The target is a putative transcriptional regulator from Chromatiaceae, possibly a single domain of the full protein.

Target sequence: MKPTYRLVRLAEGMGRTGLGRSAFYAAISDGFLPKPVKLGRASAWPEHELDSVVAAMIRGDSPELLRDLVRRLHAERAHCGRDIAMPG

The binder, an 84-residue miniprotein, starts as: EEEEEEEEELEEEIEEDLERIRRAARRGGRYAEAAARWLETAARQKRVGRELLERGGPSDRILARWYLRTMRPVNRELLRAIDS

Folding the sequences together gives this model.
């Protein structure tokens, strides 16, 4: 198995979420979108994380559930690349 | 002022699309069940938005608008299928 991540930059992230720049960063600040991953001086976001939040909104999940989801997405980052192909 | 106008335009667009979807659900046919299920979800999103506006913070207003915006692409995709 080859886990892959697609990272998107700000313009694409804004397009995927439908948010303008200031609202996008406000959503991050308030815990409704994941924090960026730093690539040197650049910021990027895992595509699946943005899509997961939007899907939750489309399902009608409450804001509290969105914050829970973001916390889980951040926690999953801690295992990225370290546990590839290793169950447990 | 411009922000209020944009919010009103978005709300009007969403309500127009939802009304078209309601007509499809009443008409029956190929997409009636999908239309009805989406309308239930859209009602939940609108309730969440109202609750956020009741809290009244500036971030709550942004999030309420965001819920509304997520309805737009789903409305459009469903209407495209209905109209095809």
């Amino acid at each position: 198995m080859k886990p892959t991540y697609r990272l998107v930059r700000l313009a694409e992230g804004m397009g995927r979420t439908g948010l303008g720049r200031s609202a996008f960063y406000a959503a991050i600040s308030d815990g409704f979108l994941p924090k960026p991953v730093k690539l040197g001086r650049a910021s990027a976001w895992p595509e699946h994380e943005l899509d997961s939040v939007v899907a939750a909104m489309i399902r009608g999940d409450s804001p509290e559930l969105l914050r829970d989801l973001v916390r889980r997405l951040h926690a999953e980052r801690a295992h990225c690349g370290r546990d590839i192909a290793m169950p447990g | 002022e411009e922000e209020e106008e944009e919010e009103e335009e978005l709300e009007e667009e969403i309500e127009e699309d939802l009304e078209r979807i309601r007509r499809a659900a009443r008409r029956g046919g190929r997409y009636a069940e999908a239309a009805a299920r989406w309308l239930e979800t859209a009602a939940r999103q609108k309730r969440v938005g109202r609750e956020l506006l009741e809290r009244g913070g500036p971030s709550d207003r942004i999030l309420a608008r965001w819920y509304l915006r997520t309805m737009r692409p789903v409305n459009r995709e469903l209407l495209r299928a209905i109209d095809s």

The site combines helical target residues, including T17, A26, D30, M57, I58, R59 and P63, with loop residues such as G18, L19, F32, L33, G60 and D61. The binder faces it with helix 2 (including positions 38 to 52) and helix 3 (including 59 to 74). All structures and binding effects here are computed predictions, not laboratory measurements. Substitutions always refer to the binder, and each mutant is compared with the baseline, the best design so far.

The first mutant is Q45H/Y67I. Binder Q45 hydrogen-bonds to the backbone of target M57 and rests on I58, while binder Y67 lies against target M57 and L66 and hydrogen-bonds to the D61 backbone. The predicted outcome, relative to the baseline, is a large loss. No reliable binding pose emerges. Isoleucine cannot replace tyrosine's hydrogen bond, but either substitution could be responsible.

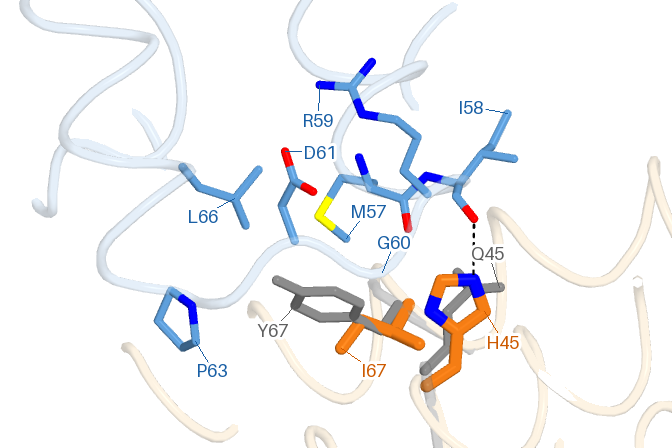
Q45H/Y67I near target M57, I58, D61 and L66, with old side chains in gray, new ones in orange and target residues in blue. In every panel, a dashed line is a polar contact in that particular model; the description keeps to bonds found in a majority of the models.

R44H/R69P replaces two arginines that hydrogen-bond to the target backbone, binder R44 at R59 and binder R69 at G18. The pair is expected to weaken the complex greatly. The binder's placement becomes uncertain; histidine may be too short, and proline may distort helix 3.

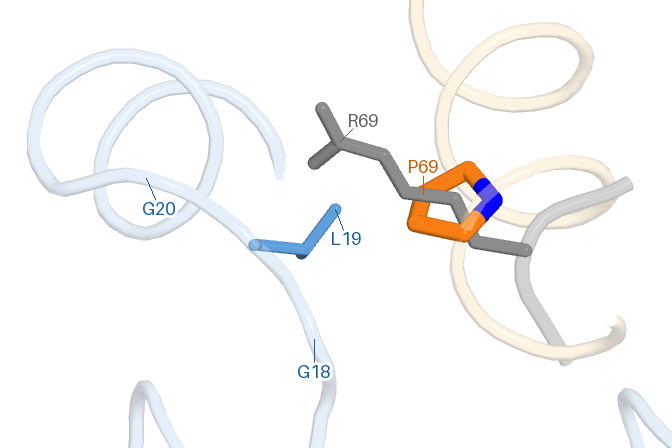
R69P beside target G18, L19 and G20.

W38Y/Y67H changes a tryptophan that grazes target I58 and the tyrosine lying on target M57 and L66. Predicted binding worsens sharply, and no dependable pose remains. Both aromatic side chains shrink, which may cost nonpolar contact.

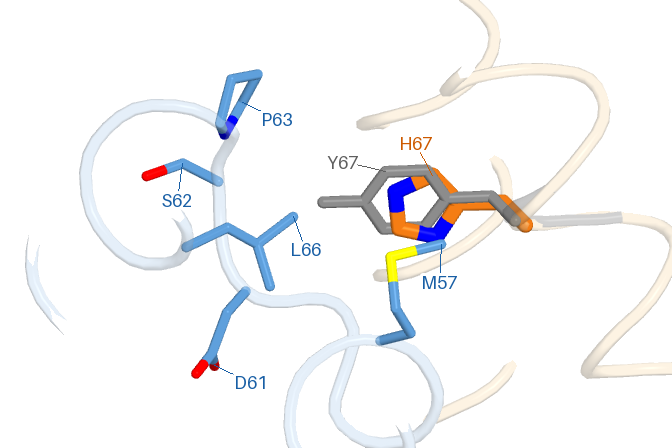
Y67H near target M57, D61 and L66.

In I62R/P73R, the original isoleucine only brushes target A23 and A26, and the proline makes no lasting contact. The computed result is a large gain. Binder R62 lies on target A26 and forms a salt bridge with D30, while binder R73 lightly touches target G15, R16 and V54. Binder Q45 shifts its backbone hydrogen bond from target M57 to I58, and binder R69 loses its bond to target G18. Charge pairing and the removal of a helix-disrupting proline may both help. This mutant becomes the baseline.

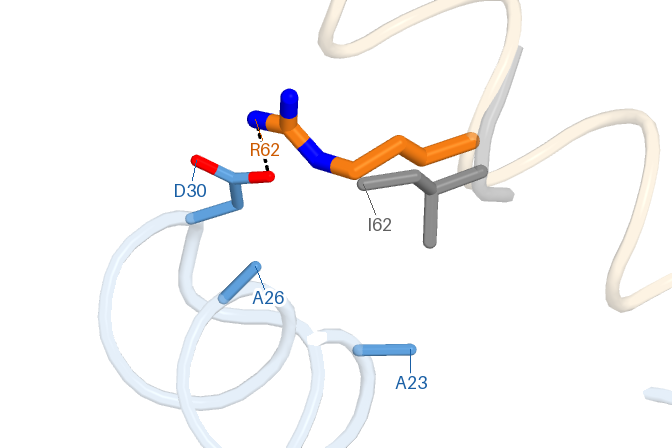
I62R beside target A23, A26 and D30.

Q45E/V48I alters the glutamine now bonded to target I58 and a valine resting on target P63. The complex is expected to be much weaker, and its geometry is unresolved. Glutamate lacks the amide that lets glutamine donate a hydrogen bond to a backbone carbonyl, a plausible cause.

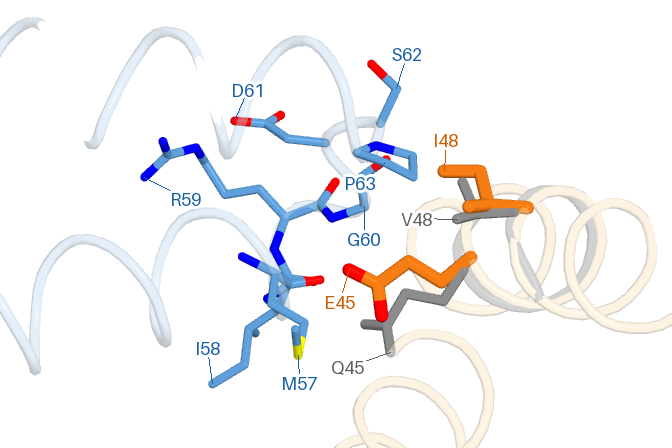
Q45E/V48I laid onto the baseline pose near target I58, G60 and P63.

W66Y/Y67H exchanges neighboring aromatics. Binder W66 hydrogen-bonds to the backbone of target T17 and fits against T17, L19, L33 and M57; binder Y67 adjoins it on target M57. Modelled binding falls steeply, with no trustworthy pose. Smaller, more polar rings probably cover this hydrophobic patch poorly.

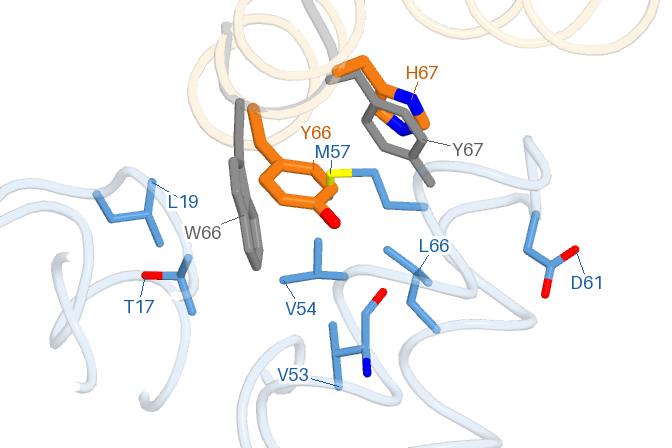
W66Y/Y67H laid onto the baseline pose near target T17, L19, M57 and D61.

L52I/R73E changes a leucine on target P63 and the arginine skimming target G15, R16 and V54. The prediction is a loss. Binder I52 still meets target P63, but E73 finds no stable partner, and binder V48 and T70 lose touch with target P63 and M57, respectively. Altered branching or charge reversal may loosen the fit.

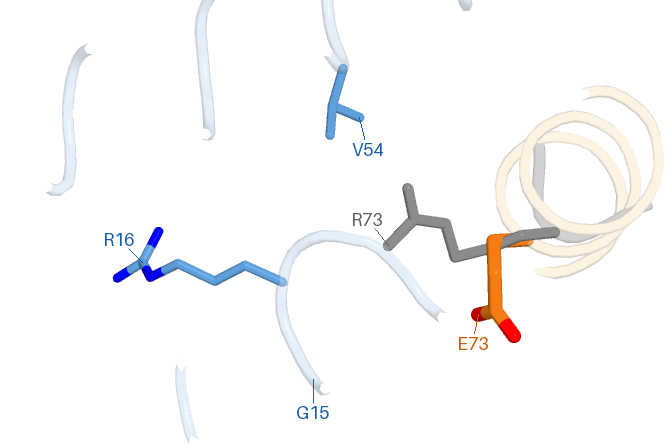
R73E near target G15, R16 and V54.

Y67A/R73Q removes the ring contacting target M57, L66 and D61, along with the same lightly engaged arginine. These substitutions are expected to weaken the complex. Binder A67 keeps only target M57, Q73 has no persistent contact, and binder Q45 leaves target I58. New packing elsewhere, including binder L63 on target L66, apparently compensates incompletely.

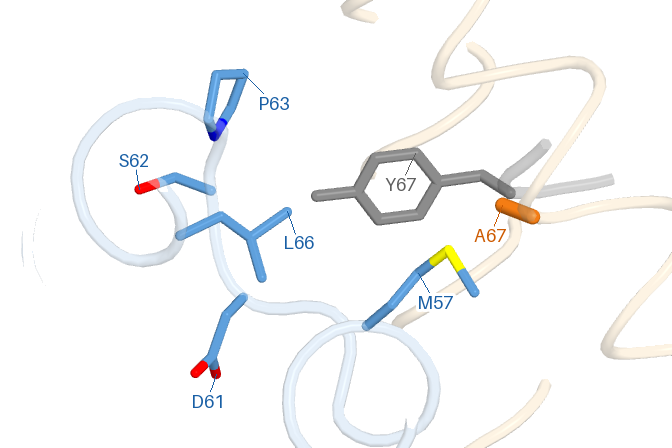
Y67A near target M57, D61 and L66.

Q45S/W66L shortens the glutamine on target I58 and the tryptophan spanning target T17, L19, L33 and M57. Predicted binding worsens greatly. Binder S45 hydrogen-bonds to the target M57 backbone but no longer covers I58. Binder L66 retains target L19 and M57 while giving up T17 and L33, suggesting that hydrophobicity alone cannot replace the indole.

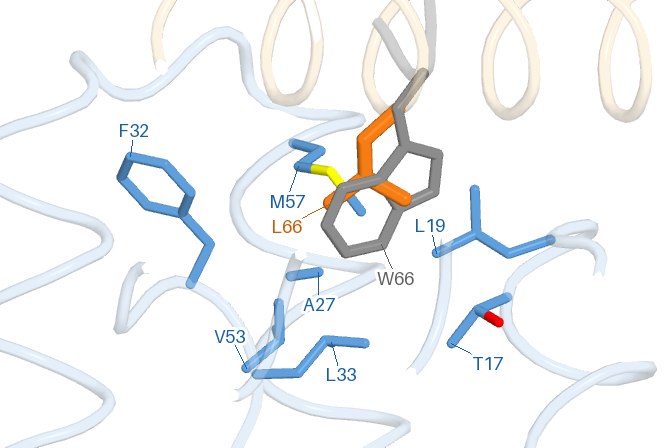
W66L among target T17, L19, L33 and M57.

S59H/R62G concerns target D30, which hydrogen-bonds with binder S59 and pairs with binder R62. The computed outcome is a loss. Binder H59 preserves the hydrogen bond and adds packing, but G62 loses both target A26 and the salt bridge. That missing ion pair, or glycine's low helix propensity, is the likely cost.

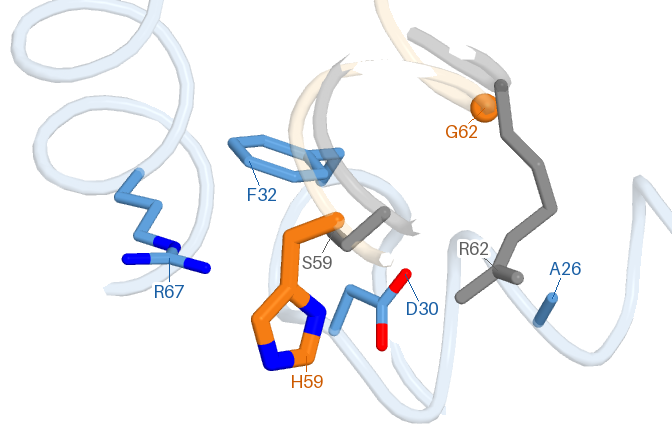
S59H/R62G near target A26, D30 and F32.

R44V/V48A trims the arginine bonded to the target R59 backbone and the valine on target P63. A much weaker complex is expected. The binder has no well-defined position, perhaps because these short side chains leave helix 2 poorly anchored.

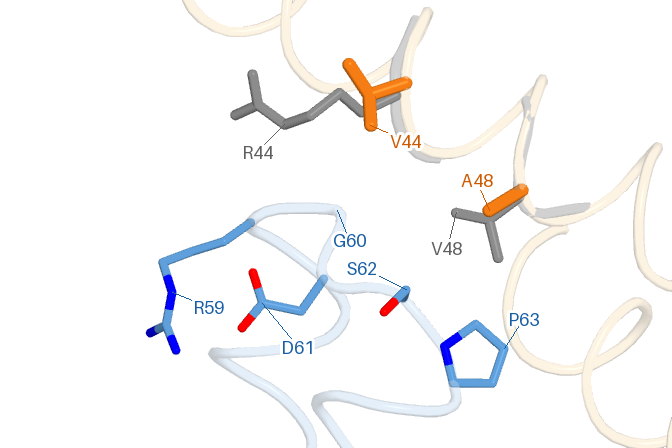
R44V/V48A laid onto the baseline pose near target R59, G60 and P63.

V48L/S59D changes that valine on target P63 and the serine bonded to target D30. Modelled binding deteriorates sharply. Binder L48 contacts target S62 instead of P63. Binder D59 forms a salt bridge with target R67 but sits close to the like charge of D30. Repulsion and displaced packing may together outweigh the new ion pair.

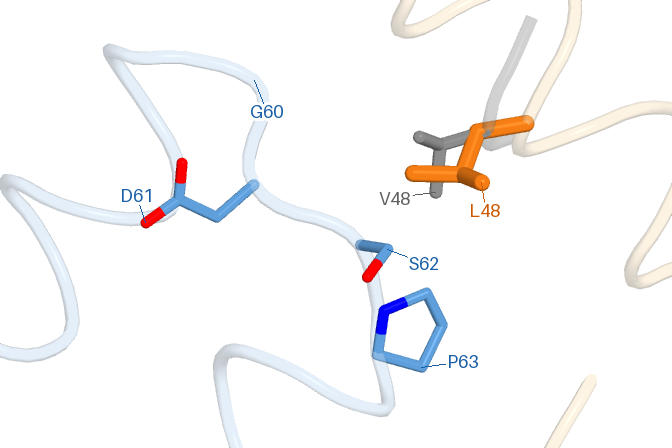
V48L beside target G60, S62 and P63.

R62F/W66F replaces the arginine paired with target D30 and the tryptophan bonded to target T17. The predicted loss is large, and no credible pose is found. Phenylalanine can supply neither the salt bridge nor the hydrogen bond, which may explain the result.

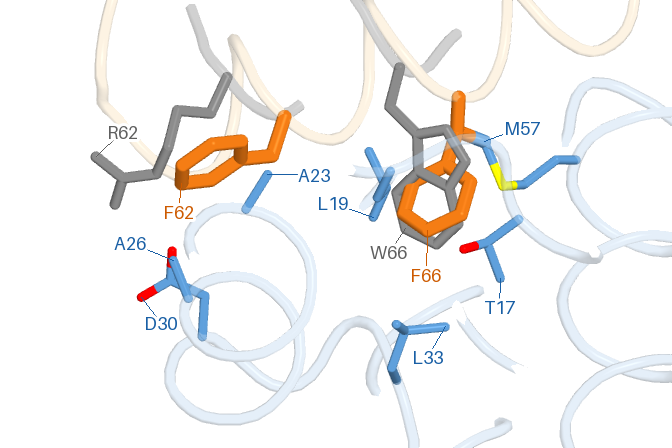
R62F/W66F near target T17, L19, A26 and D30.

Q45N/W66L shortens the side chains that bond to the backbone at target I58 and T17. It is expected to weaken the complex severely, and leaves the pose uncertain. Asparagine keeps an amide but has less reach, while leucine again lacks tryptophan's breadth and hydrogen-bond donor.

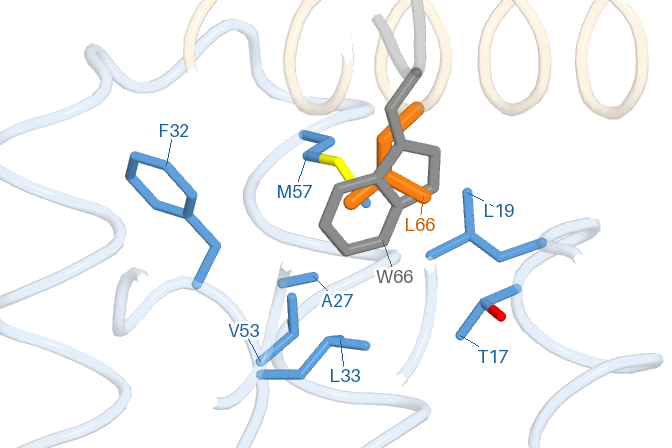
W66L near target T17, L19, F32 and M57.

Q45K/W66F revisits the same contacts with target I58 and T17. Predicted binding worsens greatly, again without a reliable pose. An aromatic ring at binder position 66 may be insufficient, although lysine near target R59 could also be unfavorable.

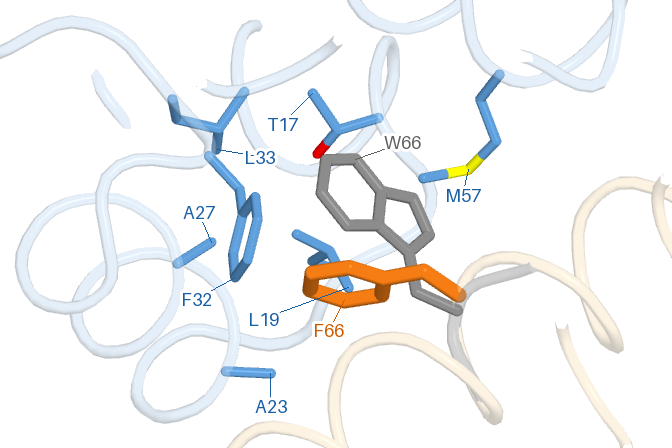
W66F laid onto the baseline pose near target T17, L19, L33 and M57.

T41Y/V48I enlarges a threonine resting on target R59 and the valine on target P63. The computed outcome is a gain. Binder Y41 stays on target R59, I48 reaches target G60 while keeping P63, and binder R44 adds packing on target G60. Fuller coverage probably helps, though neither substitution is isolated. The presence of V48I here also points toward Q45E as the problem in their earlier pairing. This mutant is the new baseline.

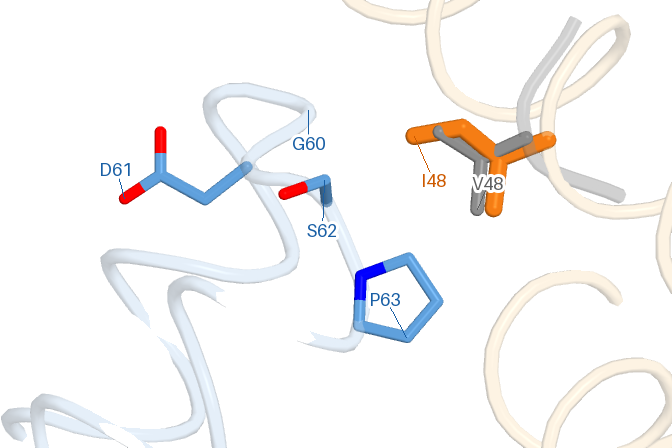
V48I beside target G60, S62 and P63.

W66L/R69L replaces the tryptophan on the hydrophobic patch and an arginine that now just brushes target G18. The complex is expected to weaken greatly. Both leucines contact target L19, and binder L66 keeps target M57, but the tryptophan's contacts with target T17 and L33 vanish, probably at considerable cost.

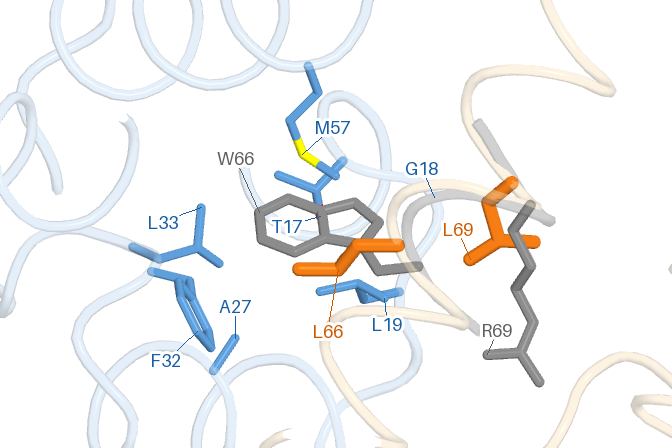
W66L/R69L near target T17, G18, L19 and M57.

E2S/R69L changes a loop glutamate with no regular target contact and the same arginine near target G18. Predicted binding improves. Binder S2 remains unengaged, and L69 only grazes target G18 and L19. Binder S59 trades its hydrogen bond to target D30 for packing, and binder T70 leaves target M57. These contacts do not explain the gain, but the result implicates W66L in the preceding loss. Both substitutions are kept.

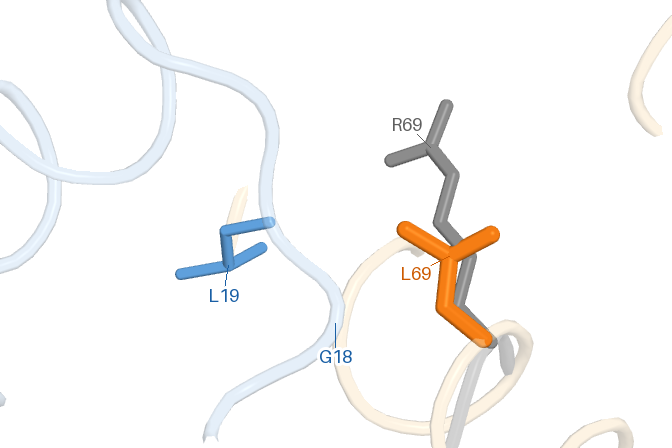
R69L beside target G18 and L19.

The best design therefore carries E2S/T41Y/V48I/I62R/R69L/P73R. It has a confidently modelled interface and is predicted to bind far better than the starting design.

Final sequence: ESEEEEEEELEEEIEEDLERIRRAARRGGRYAEAAARWLEYAARQKRIGRELLERGGPSDRRLARWYLLTMRRVNRELLRAIDS

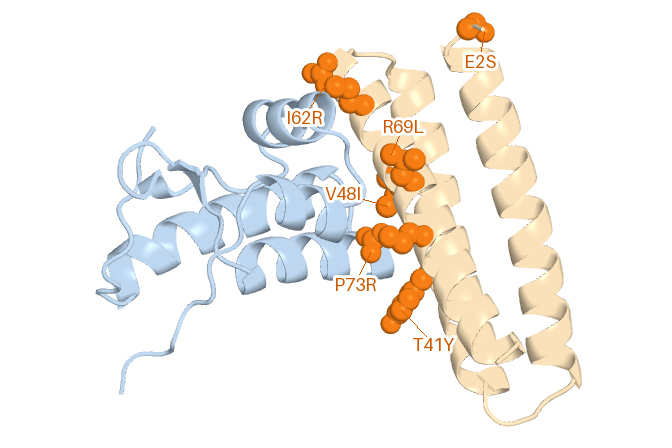
The final complex, with the target in pale blue, the binder in pale orange and side chains that differ from the start as orange spheres.

On helix 3, the predictions favor tryptophan at 66, covering target T17, L19, L33 and M57 while bonding to the T17 backbone, and tyrosine at 67, linking target M57 with the D61 backbone. They favor arginine at 62, opposite target D30, and at 73, which in the final model bonds to the target R16 backbone. Binder L63 adds nonpolar packing on target F32, P63 and L66, and binder V74 on target I58.

On helix 2, they favor R44 and Q45 for hydrogen bonds to the target backbone from M57 to R59. Around these, binder W38 and Y41 cover target I58, Y41 also meets target R59, and binder I48 and L52 cover target P63.

The predictions disfavor smaller side chains at binder positions 44, 66 and 67, replacement of Q45 or R62, an acid facing target D30, and proline at 69 or 73. Because every mutant pairs substitutions, each single-position preference remains an inference.